Redesigning a nanobody against a Bacillales response regulatory domain

The target was a response regulatory domain-containing protein from Bacillales, and its sequence may represent a single domain. The binding site combined helical surface with a long loop near the end of the chain.

Target sequence: MYKVVIADDRSIVREGLHILLQSCGDYTVAGEAADGNEAIAQSLALAPDLLLTDLKMPGTSIIEGARSLKDTYPAMKIIILTAFDESEDIYRAIKAGVDGYLMKDTSPEVILSTIEDVMKGATCFQPKENSYDEPVLRRALL

Starting nanobody sequence: QVQLVESGGGLVQVGGSLRLSCVVSGSVSNILLIGWYRQAPGKRREMVADIILGSIIDYAGSVKGRFTISRDNAKKTSYLQMNNVKPEDTGVYYCRLLSRYNYWGQGTQVTVSS

Backbone model:
């Protein structure tokens, strides 16, 4: 049973995520947050296995907080759900050690499978690039 | 299976140059980060340089202007060009590839002598 903190400034999103996680049976919501300051504070206090968080919230940048959380709790997984996808935000999330980065319009099934993969040690960022063979690696490295 | 093999390490004089190579074998999709890290004796492994999402390059402040990260996709190779090396650059250098999983090479020793 994994402990989860949910952070999003919209209550309807938090309700949806709560229902989604409870449908699985592997997760329990240990806390909820409506801004970046609360998200970081609850994650420090509760030491969840997973922080599932919006990127754009009032208060402290979740990306800056993610680095601090990973320094304190290296095993904590952090997944960002976002309505917008800018290259600077993705870059910063990767550098901060964020484990997942998804669009909010991602289907519930994909959200759950992504969480499962991340809890097993994968790094999952959307959108995906196509995979490459030997000549493909040249494109991936460009 | 994905493997990373570093080469090009060795002894280099202060102020000299050295080029490290990292050859990637196996198939890798959705590459998020290709990078070089280093670890001096008794210290934590630290970022030296990385390429994020194929285009965004970052350097540690201590190496800016002296080191250059690059890649050759045809050879499935990333490079770290080390110029004007200092004693503080001594350590084991690791290449890193982050995709679905975090891959590390075995490391190559760089020793800067006076």
């Amino acid at each position: 049973m994994y402990k989860v903190v949910i952070a999003d400034d919209r209550s309807i999103v938090r309700e949806g995520l709560h229902i989604l996680l409870q449908s699985c049976g592997d997760y329990t919501v240990a806390g909820e947050a409506a801004d970046g300051n609360e998200a970081i504070a609850q994650s420090l206090a509760l030491a969840p296995d997973l922080l599932l968080t919006d990127l754009k919230m009032p208060g402290t940048s979740i990306i800056e907080g993610a680095r601090s959380l990973k320094d304190t709790y290296p095993a904590m997984k952090i997944i960002i759900l976002t309505a917008f996808d800018e290259s600077e935000d993705i870059y910063r999330a990767i550098k901060a050690g964020v484990d997942g980065y998804l669009m909010k319009d991602t289907s519930p099934e994909v959200i759950l499978s992504t969480i499962e993969d991340v809890m097993k040690g994968a790094t999952c960022f959307q959108p995906k690039e196509n995979s490459y063979d030997e000549p493909v690696l040249r494109r991936a490295l460009l | 299976q994905v493997q990373l093999v570093e080469s090009g390490g060795g002894l280099v004089q202060v102020g000299g140059s050295l080029r490290l190579s990292c050859v990637v074998s196996g198939s890798v999709s959705n590459i998020l980060l290709i990078g070089w890290y280093r670890q001096a004796p008794g210290k934590r492994r630290e970022m030296v340089a990385d390429i994020i999402l194929g285009s965004i390059i970052d350097y540690a402040g201590s190496v800016k202007g002296r080191f250059t990260i690059s890649r050759d996709n045809a050879k499935k190779t990333s490079y770290l060009q080390m110029n004007n090396v200092k004693p503080e650059d001594t350590g084991v250098y690791y290449c890193r590839l982050l995709s679905r999983y975090n891959y590390w090479g075995q490391g190559t020793q760089v020793t800067v002598s006076s």

Numbering runs sequentially along each chain and follows no antibody scheme. All structures and effects below were predicted by a model, and none was tested in the laboratory.

At the start, the binder's L32 and L33 in CDR1, with I52, L53 and I56 in CDR2, covered a patch formed by target Y91, I94 and F125. Binder D50 and D58 made salt bridges with target K95, while CDR3 met target D117 and G121 to T123. Each trial changed the best binder so far, called the reference, and was compared with it.

Trial 1 was I31L/R100L/Y101S. Binder I31 had no steady contact, and Y101 lay against target G121 and A122. Binder R100 made a salt bridge with target D117, rested on A122 and shared a backbone hydrogen bond with T123. The changes were predicted to be strongly deleterious, and no reliable binding mode emerged. Losing both the charge pair and the aromatic ring probably loosened CDR3.

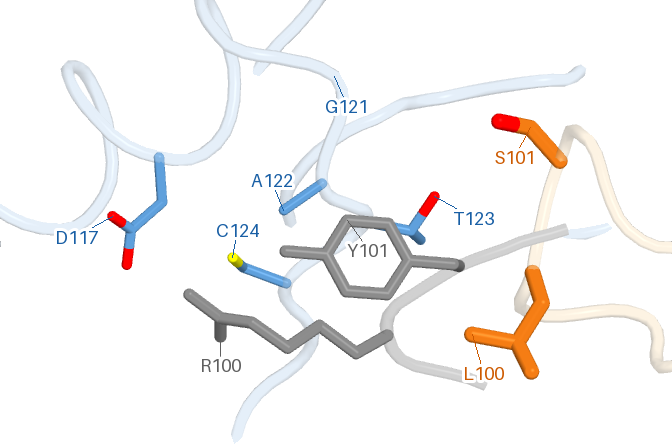
R100L/Y101S laid onto the earlier pose near target D117 and G121 to C124, with old side chains gray, new ones orange and target residues blue. Dashes in these pictures mark polar contacts in a single prediction; the text goes by what most predictions agree on, which may be fewer bonds.

Trial 2 made S29A/S99A. Binder S29 had no lasting partner, and S99 only grazed target T123. The predicted effect was positive, and this variant became the reference. Neither alanine gained a contact, but the binder shifted and its framework V24 met target L142. The contacts at the changed positions did not explain the gain.

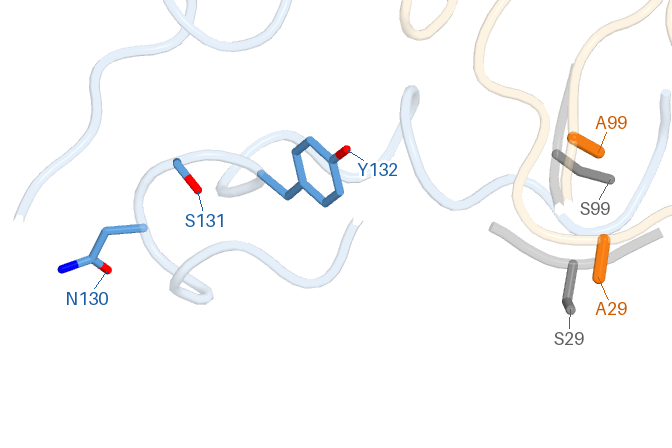
S29A/S99A, shown with target N130, S131 and Y132.

In trial 3, I52W/I56A/Y101I replaced binder I52, which sat against target Y91, I94 and K95, along with I56 on target Y91 and Y101 on target G121 and A122. By the model, this variant was far less likely to bind. It could not be placed with confidence. Tryptophan may have crowded the helix, while the smaller replacements gave up packing surface.

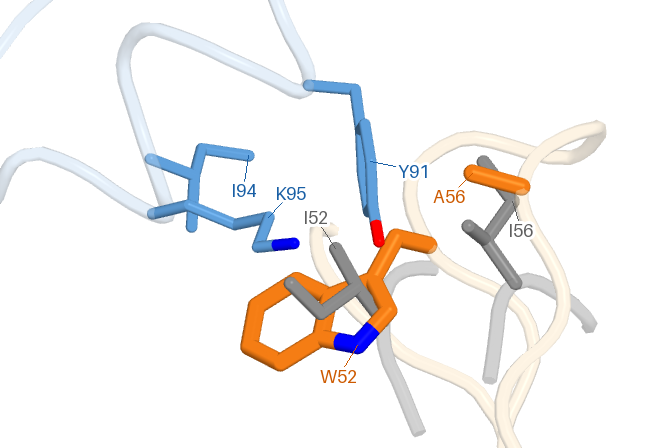
I52W/I56A beside target Y91, I94 and K95.

Trial 4 combined I31L/I52S/R100L. Binder I31 now touched target L142, I52 lay on the Y91 to K95 stretch of the target helix, and R100 paired with target D117. The combination was expected to reduce affinity sharply. No dependable complex resulted, plausibly because serine offered little nonpolar surface and leucine could not form the salt bridge.

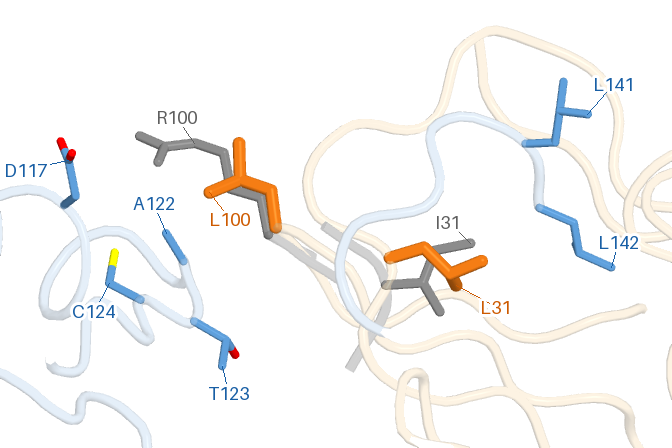
R100L/I31L laid onto the earlier pose, with target D117, A122, T123 and L142.

Trial 5, A29S/L98I/A99S, restored both serines and altered binder L98, which rested on target T123. Binder A99 brushed that same threonine, and A29 had no steady contact. The predicted effect was strongly negative, with no trustworthy pose. Besides undoing the earlier gain, the variant moved a side-chain branch closer to the backbone, which may have disturbed CDR3.

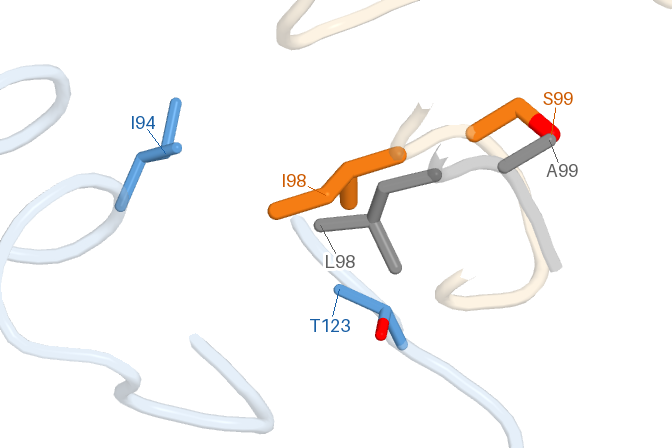
L98I/A99S near target I94 and T123.

Trial 6 tested D58Y alone, replacing a CDR2 aspartate that formed a salt bridge with target K95. This change was predicted to be highly deleterious, and the model no longer settled on a binding mode. The likely reason was that the lysine favored a compact, negatively charged partner over a bulky neutral ring.

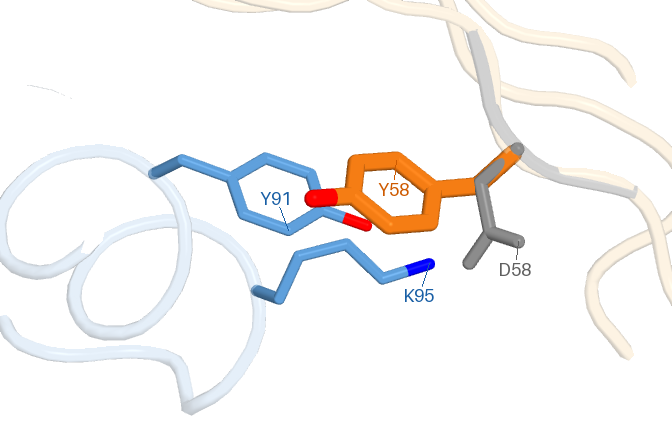
D58Y laid onto the earlier pose beside target Y91 and K95.

Trial 7 introduced S55R at a CDR2 position with no consistent target contact. It was expected to enhance affinity and was carried into the reference. The arginine lay against target Y91 and formed a salt bridge with D133. Elsewhere, binder K76 met target L141, while binder V24 left target L142. A long, positive side chain apparently reached partners that serine could not.

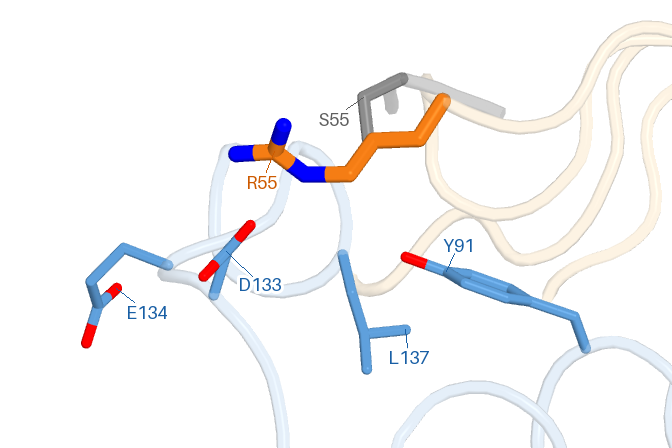
S55R with target Y91, D133, E134 and L137.

In trial 8, L32G removed the CDR1 side chain that nestled against target I94 and F125. The model rated binding much less likely and gave no convincing placement. Glycine probably left this hydrophobic patch uncovered, and it may also have made the loop more flexible.

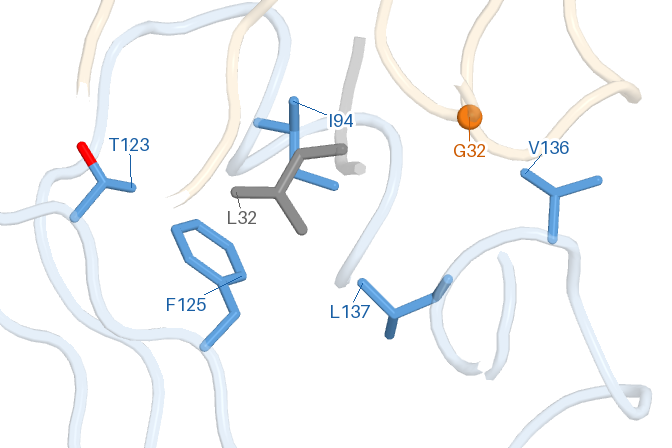
L32G laid onto the earlier pose near target I94, T123 and F125.

Trial 9 was L53R/I56P/L98G. Binder L53 contacted target I90, Y91, I94 and L137, binder I56 lay on target Y91, and binder L98 skimmed target I94 and T123. A large negative effect was predicted, and the pose became uncertain. Proline and glycine could each have altered a loop's shape, while arginine brought charge into a nonpolar contact, but the trial could not separate these possibilities.

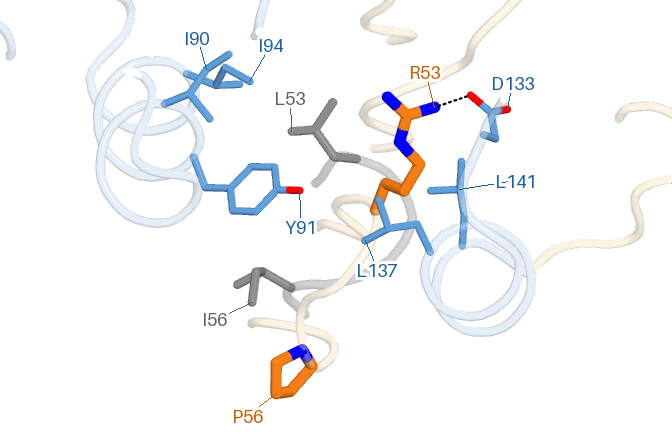
L53R/I56P with target I90, Y91, I94 and L137.

Trial 10, L53N/R55F, changed the same binder leucine together with the arginine that engaged target Y91 and D133. The pair was expected to reduce affinity greatly. No well-defined complex was found. Asparagine was perhaps too short and polar for the helix surface, and phenylalanine could not keep the salt bridge.

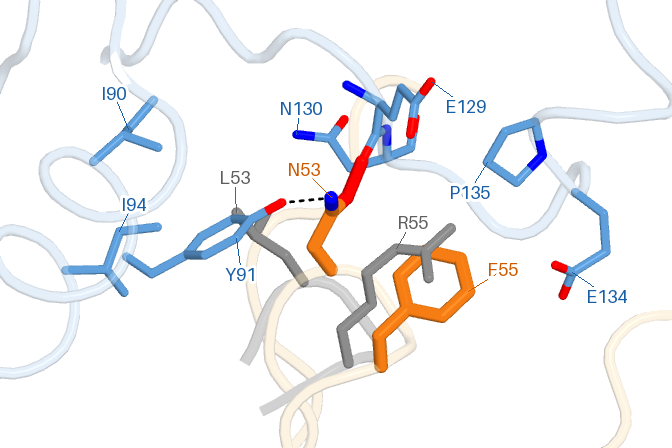
L53N/R55F with target I90, Y91, I94 and nearby loop residues.

Trial 11 made N30D/L32F in CDR1. Binder N30 lightly touched target L137 and R138, and binder L32 spanned target I94 and F125. These changes were predicted to be deleterious. D30 had no steady partner, and F32 kept target F125 but lost I94. Binder I31 gained target L142, but binder R55 lost its salt bridge and K76 its contact with target L141. The rigid ring seemed to fit the patch less well than leucine, although the new charge may also have contributed.

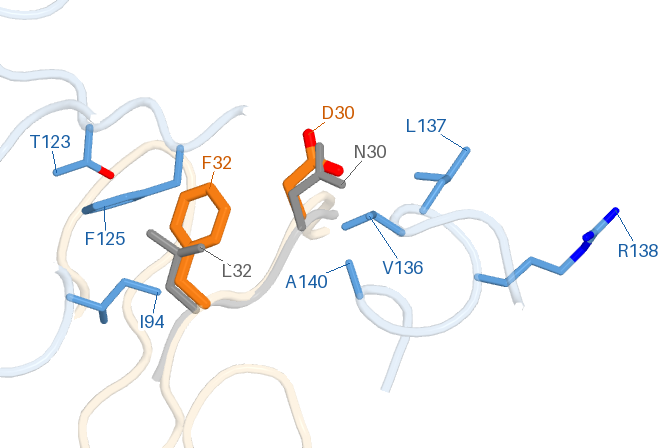
L32F/N30D near target I94, F125, L137 and R138.

Trial 12 tested A29S, where the binder's alanine grazed target A140. The change was predicted to be about neutral, so the reference kept alanine. Serine made no lasting contact, binder R55 gained a hydrogen bond to target Y91, and binder K76 left target L141 and L142. This hinted that S99A had mattered more in trial 2, though the background now differed.

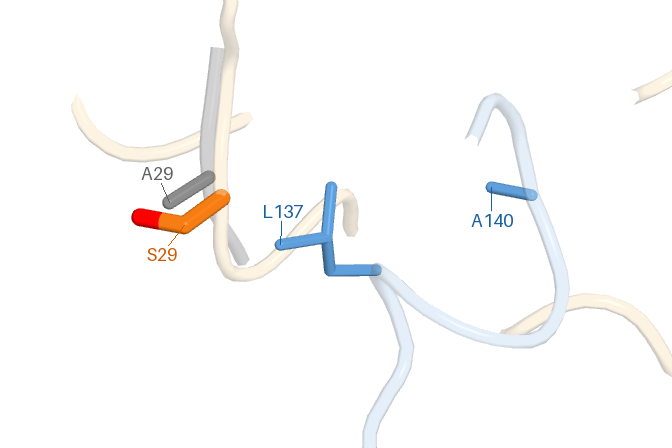
A29S beside target L137 and A140.

Trial 13 combined I34L/I52V/L53R. Binder I34 had no steady contact, I52 lay against target Y91, I94 and K95, and L53 met target I90, Y91, I94 and L137. The set was predicted to be beneficial and became the reference.

In a shifted pose, V52 kept the isoleucine's partners and L34 brushed target Y132. R53 lay along target Y91, I94 and K128 and hydrogen-bonded to the backbone of Q126. Binder N30 gained a hydrogen bond to the target's F125 backbone, while binder I31 and L32 picked up target Y132 and T123, respectively. Contacts with target L141 and the salt bridge of binder R55 were lost. Arginine may have suited this boundary because its stem could cover the helix while its polar tip reached the loop. No single change could be credited, but L53R was evidently tolerable with different partners from those in trial 9.

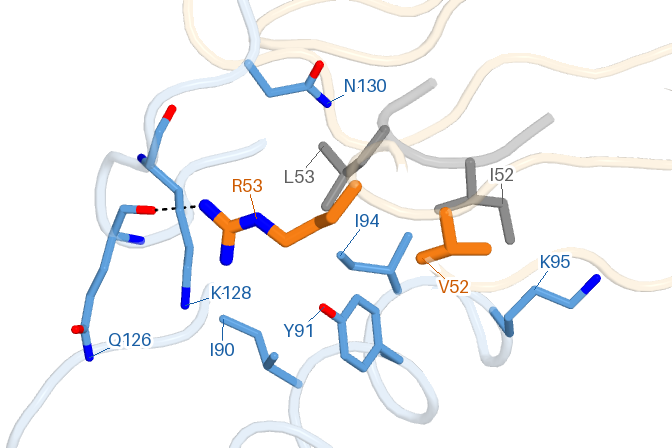
L53R/I52V with target Y91, I94, K95, Q126 and K128.

Trial 14 was S27G/D58Y/R100S. Binder S27 skimmed target Y132 and D133, while binder D58 and R100 formed salt bridges with target K95 and D117, respectively. By the model, the variant was far less likely to bind. It adopted a different pose, with G27 free, Y58 on target Y91 and S100 bonded backbone to backbone with target F125. The lost charge pairs had probably helped to position the binder.

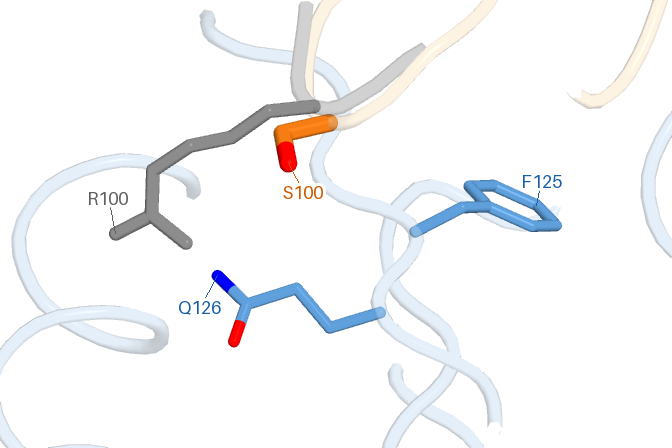
R100S near target F125 and Q126, with the old binder laid onto the new pose.

In trial 15, V52I/R100Y altered the binder valine on target Y91, I94 and K95 and the arginine that engaged target D117, A122 and T123. The predicted effect was negative. The binder sat differently, and I52 retained only target Y91. Y100 hydrogen-bonded to target T114, lay against C124 and Q126, and paired its backbone with target F125. Since isoleucine had served in earlier references, losing the arginine was the likelier cause, and the new contacts apparently did not compensate.

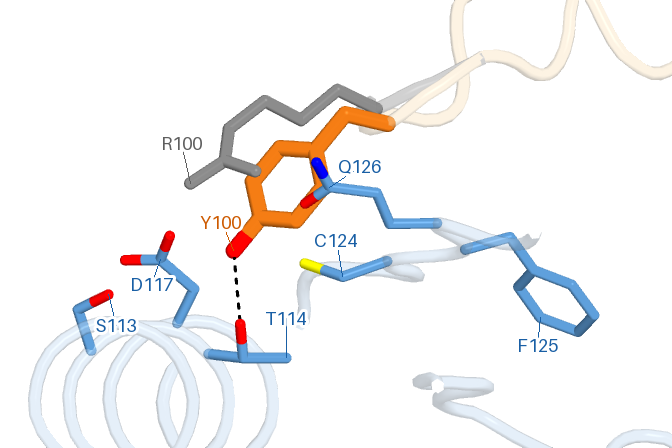
R100Y with target T114, D117 and C124 to Q126, with the old binder laid onto the new pose.

Trial 16 made the single change A99Q, at a CDR3 residue in only glancing contact with target T123. It was expected to reduce affinity substantially. Glutamine grazed target F125, and the pose moved. Binder L32 traded target I94 and T123 for P127, binder R53 gained target S87, and binder N30 lost its bond to the target's F125 backbone. The longer side chain may have pushed CDR1 out of place, showing how a residue with little contact can still matter.

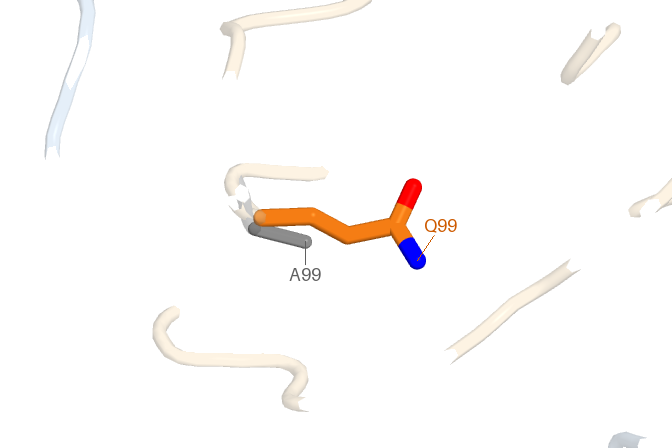
A99Q, with the old binder laid onto the new pose and no target residue close enough to draw.

Trial 17 paired A29T/L33F. Binder A29 lightly touched target S131, and binder L33 rested on target I94. The changes were predicted to be severely deleterious, leaving no credible pose. Phenylalanine may have been too bulky beside the helix, although an effect of threonine on CDR1 could not be excluded.

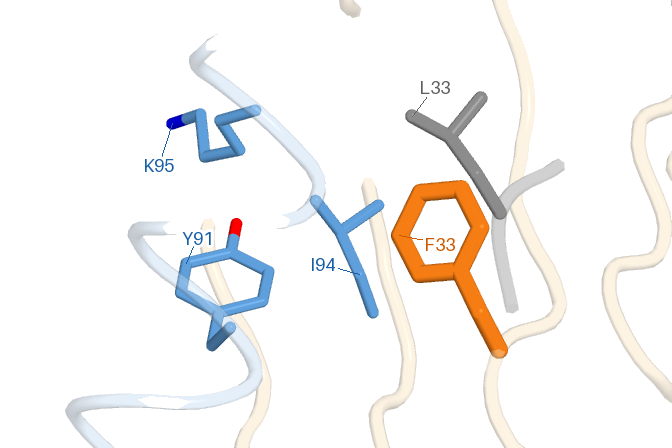
L33F near target Y91, I94 and K95.

Trial 18 was N30S/L32F. Binder N30 now hydrogen-bonded to the backbone of target F125 and K128, lay against P127, and bonded through its own backbone to target S131. Binder L32 contacted target I94, T123 and F125. The predicted effect was strongly negative, and the binder could not be placed reliably. Serine was probably too short to preserve the asparagine's side-chain bonds, and phenylalanine may again have fitted poorly, though L32F was never tested alone.

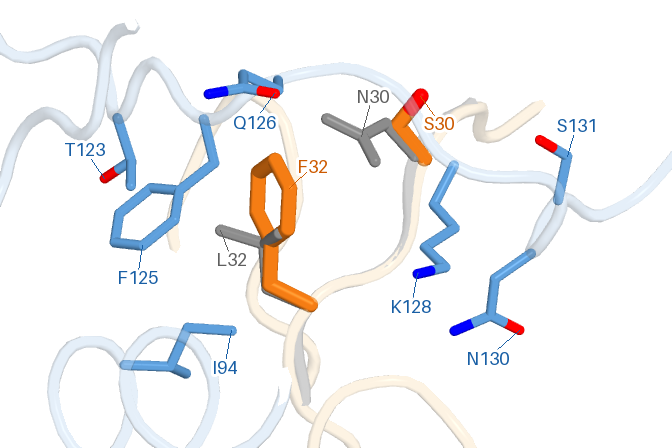
L32F/N30S laid onto the earlier pose, with target I94, T123, F125, K128 and S131.

The best design overall came from trial 13 and carried S29A/I34L/I52V/L53R/S55R/S99A. By the model, it was far more likely to bind than the starting nanobody, and its interface was predicted with confidence.

Final nanobody sequence: QVQLVESGGGLVQVGGSLRLSCVVSGSVANILLLGWYRQAPGKRREMVADIVRGRIIDYAGSVKGRFTISRDNAKKTSYLQMNNVKPEDTGVYYCRLLARYNYWGQGTQVTVSS

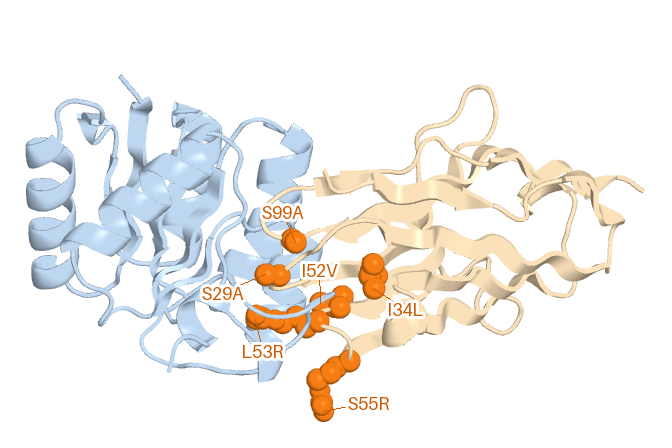
The whole final complex, with the target pale blue, the binder pale orange and side chains that differ from the start as orange spheres.

For this target, the predictions favored medium-sized aliphatic side chains over target Y91, I94 and F125: leucines at binder positions 32 and 33, valine or isoleucine at 52, and isoleucine at 56. Around that core they favored complementary charges, with binder D50 and D58 facing target K95 and binder R100 facing target D117. Binder Y101 covered target G121 and A122.

Along the target loop, the preferred design used binder N30 and R53 for hydrogen bonds to the backbone, while binder I31 and framework residues gathered around target Y132. Arginine at binder position 55 was predicted to help when introduced, although its salt bridge did not persist. The predictions favored a small residue at binder position 99 and accepted alanine or serine at 29. They disfavored removing the charge at 58 or 100, stripping the side chain from 32, and combinations that put aromatic rings at 32, 33 or 52.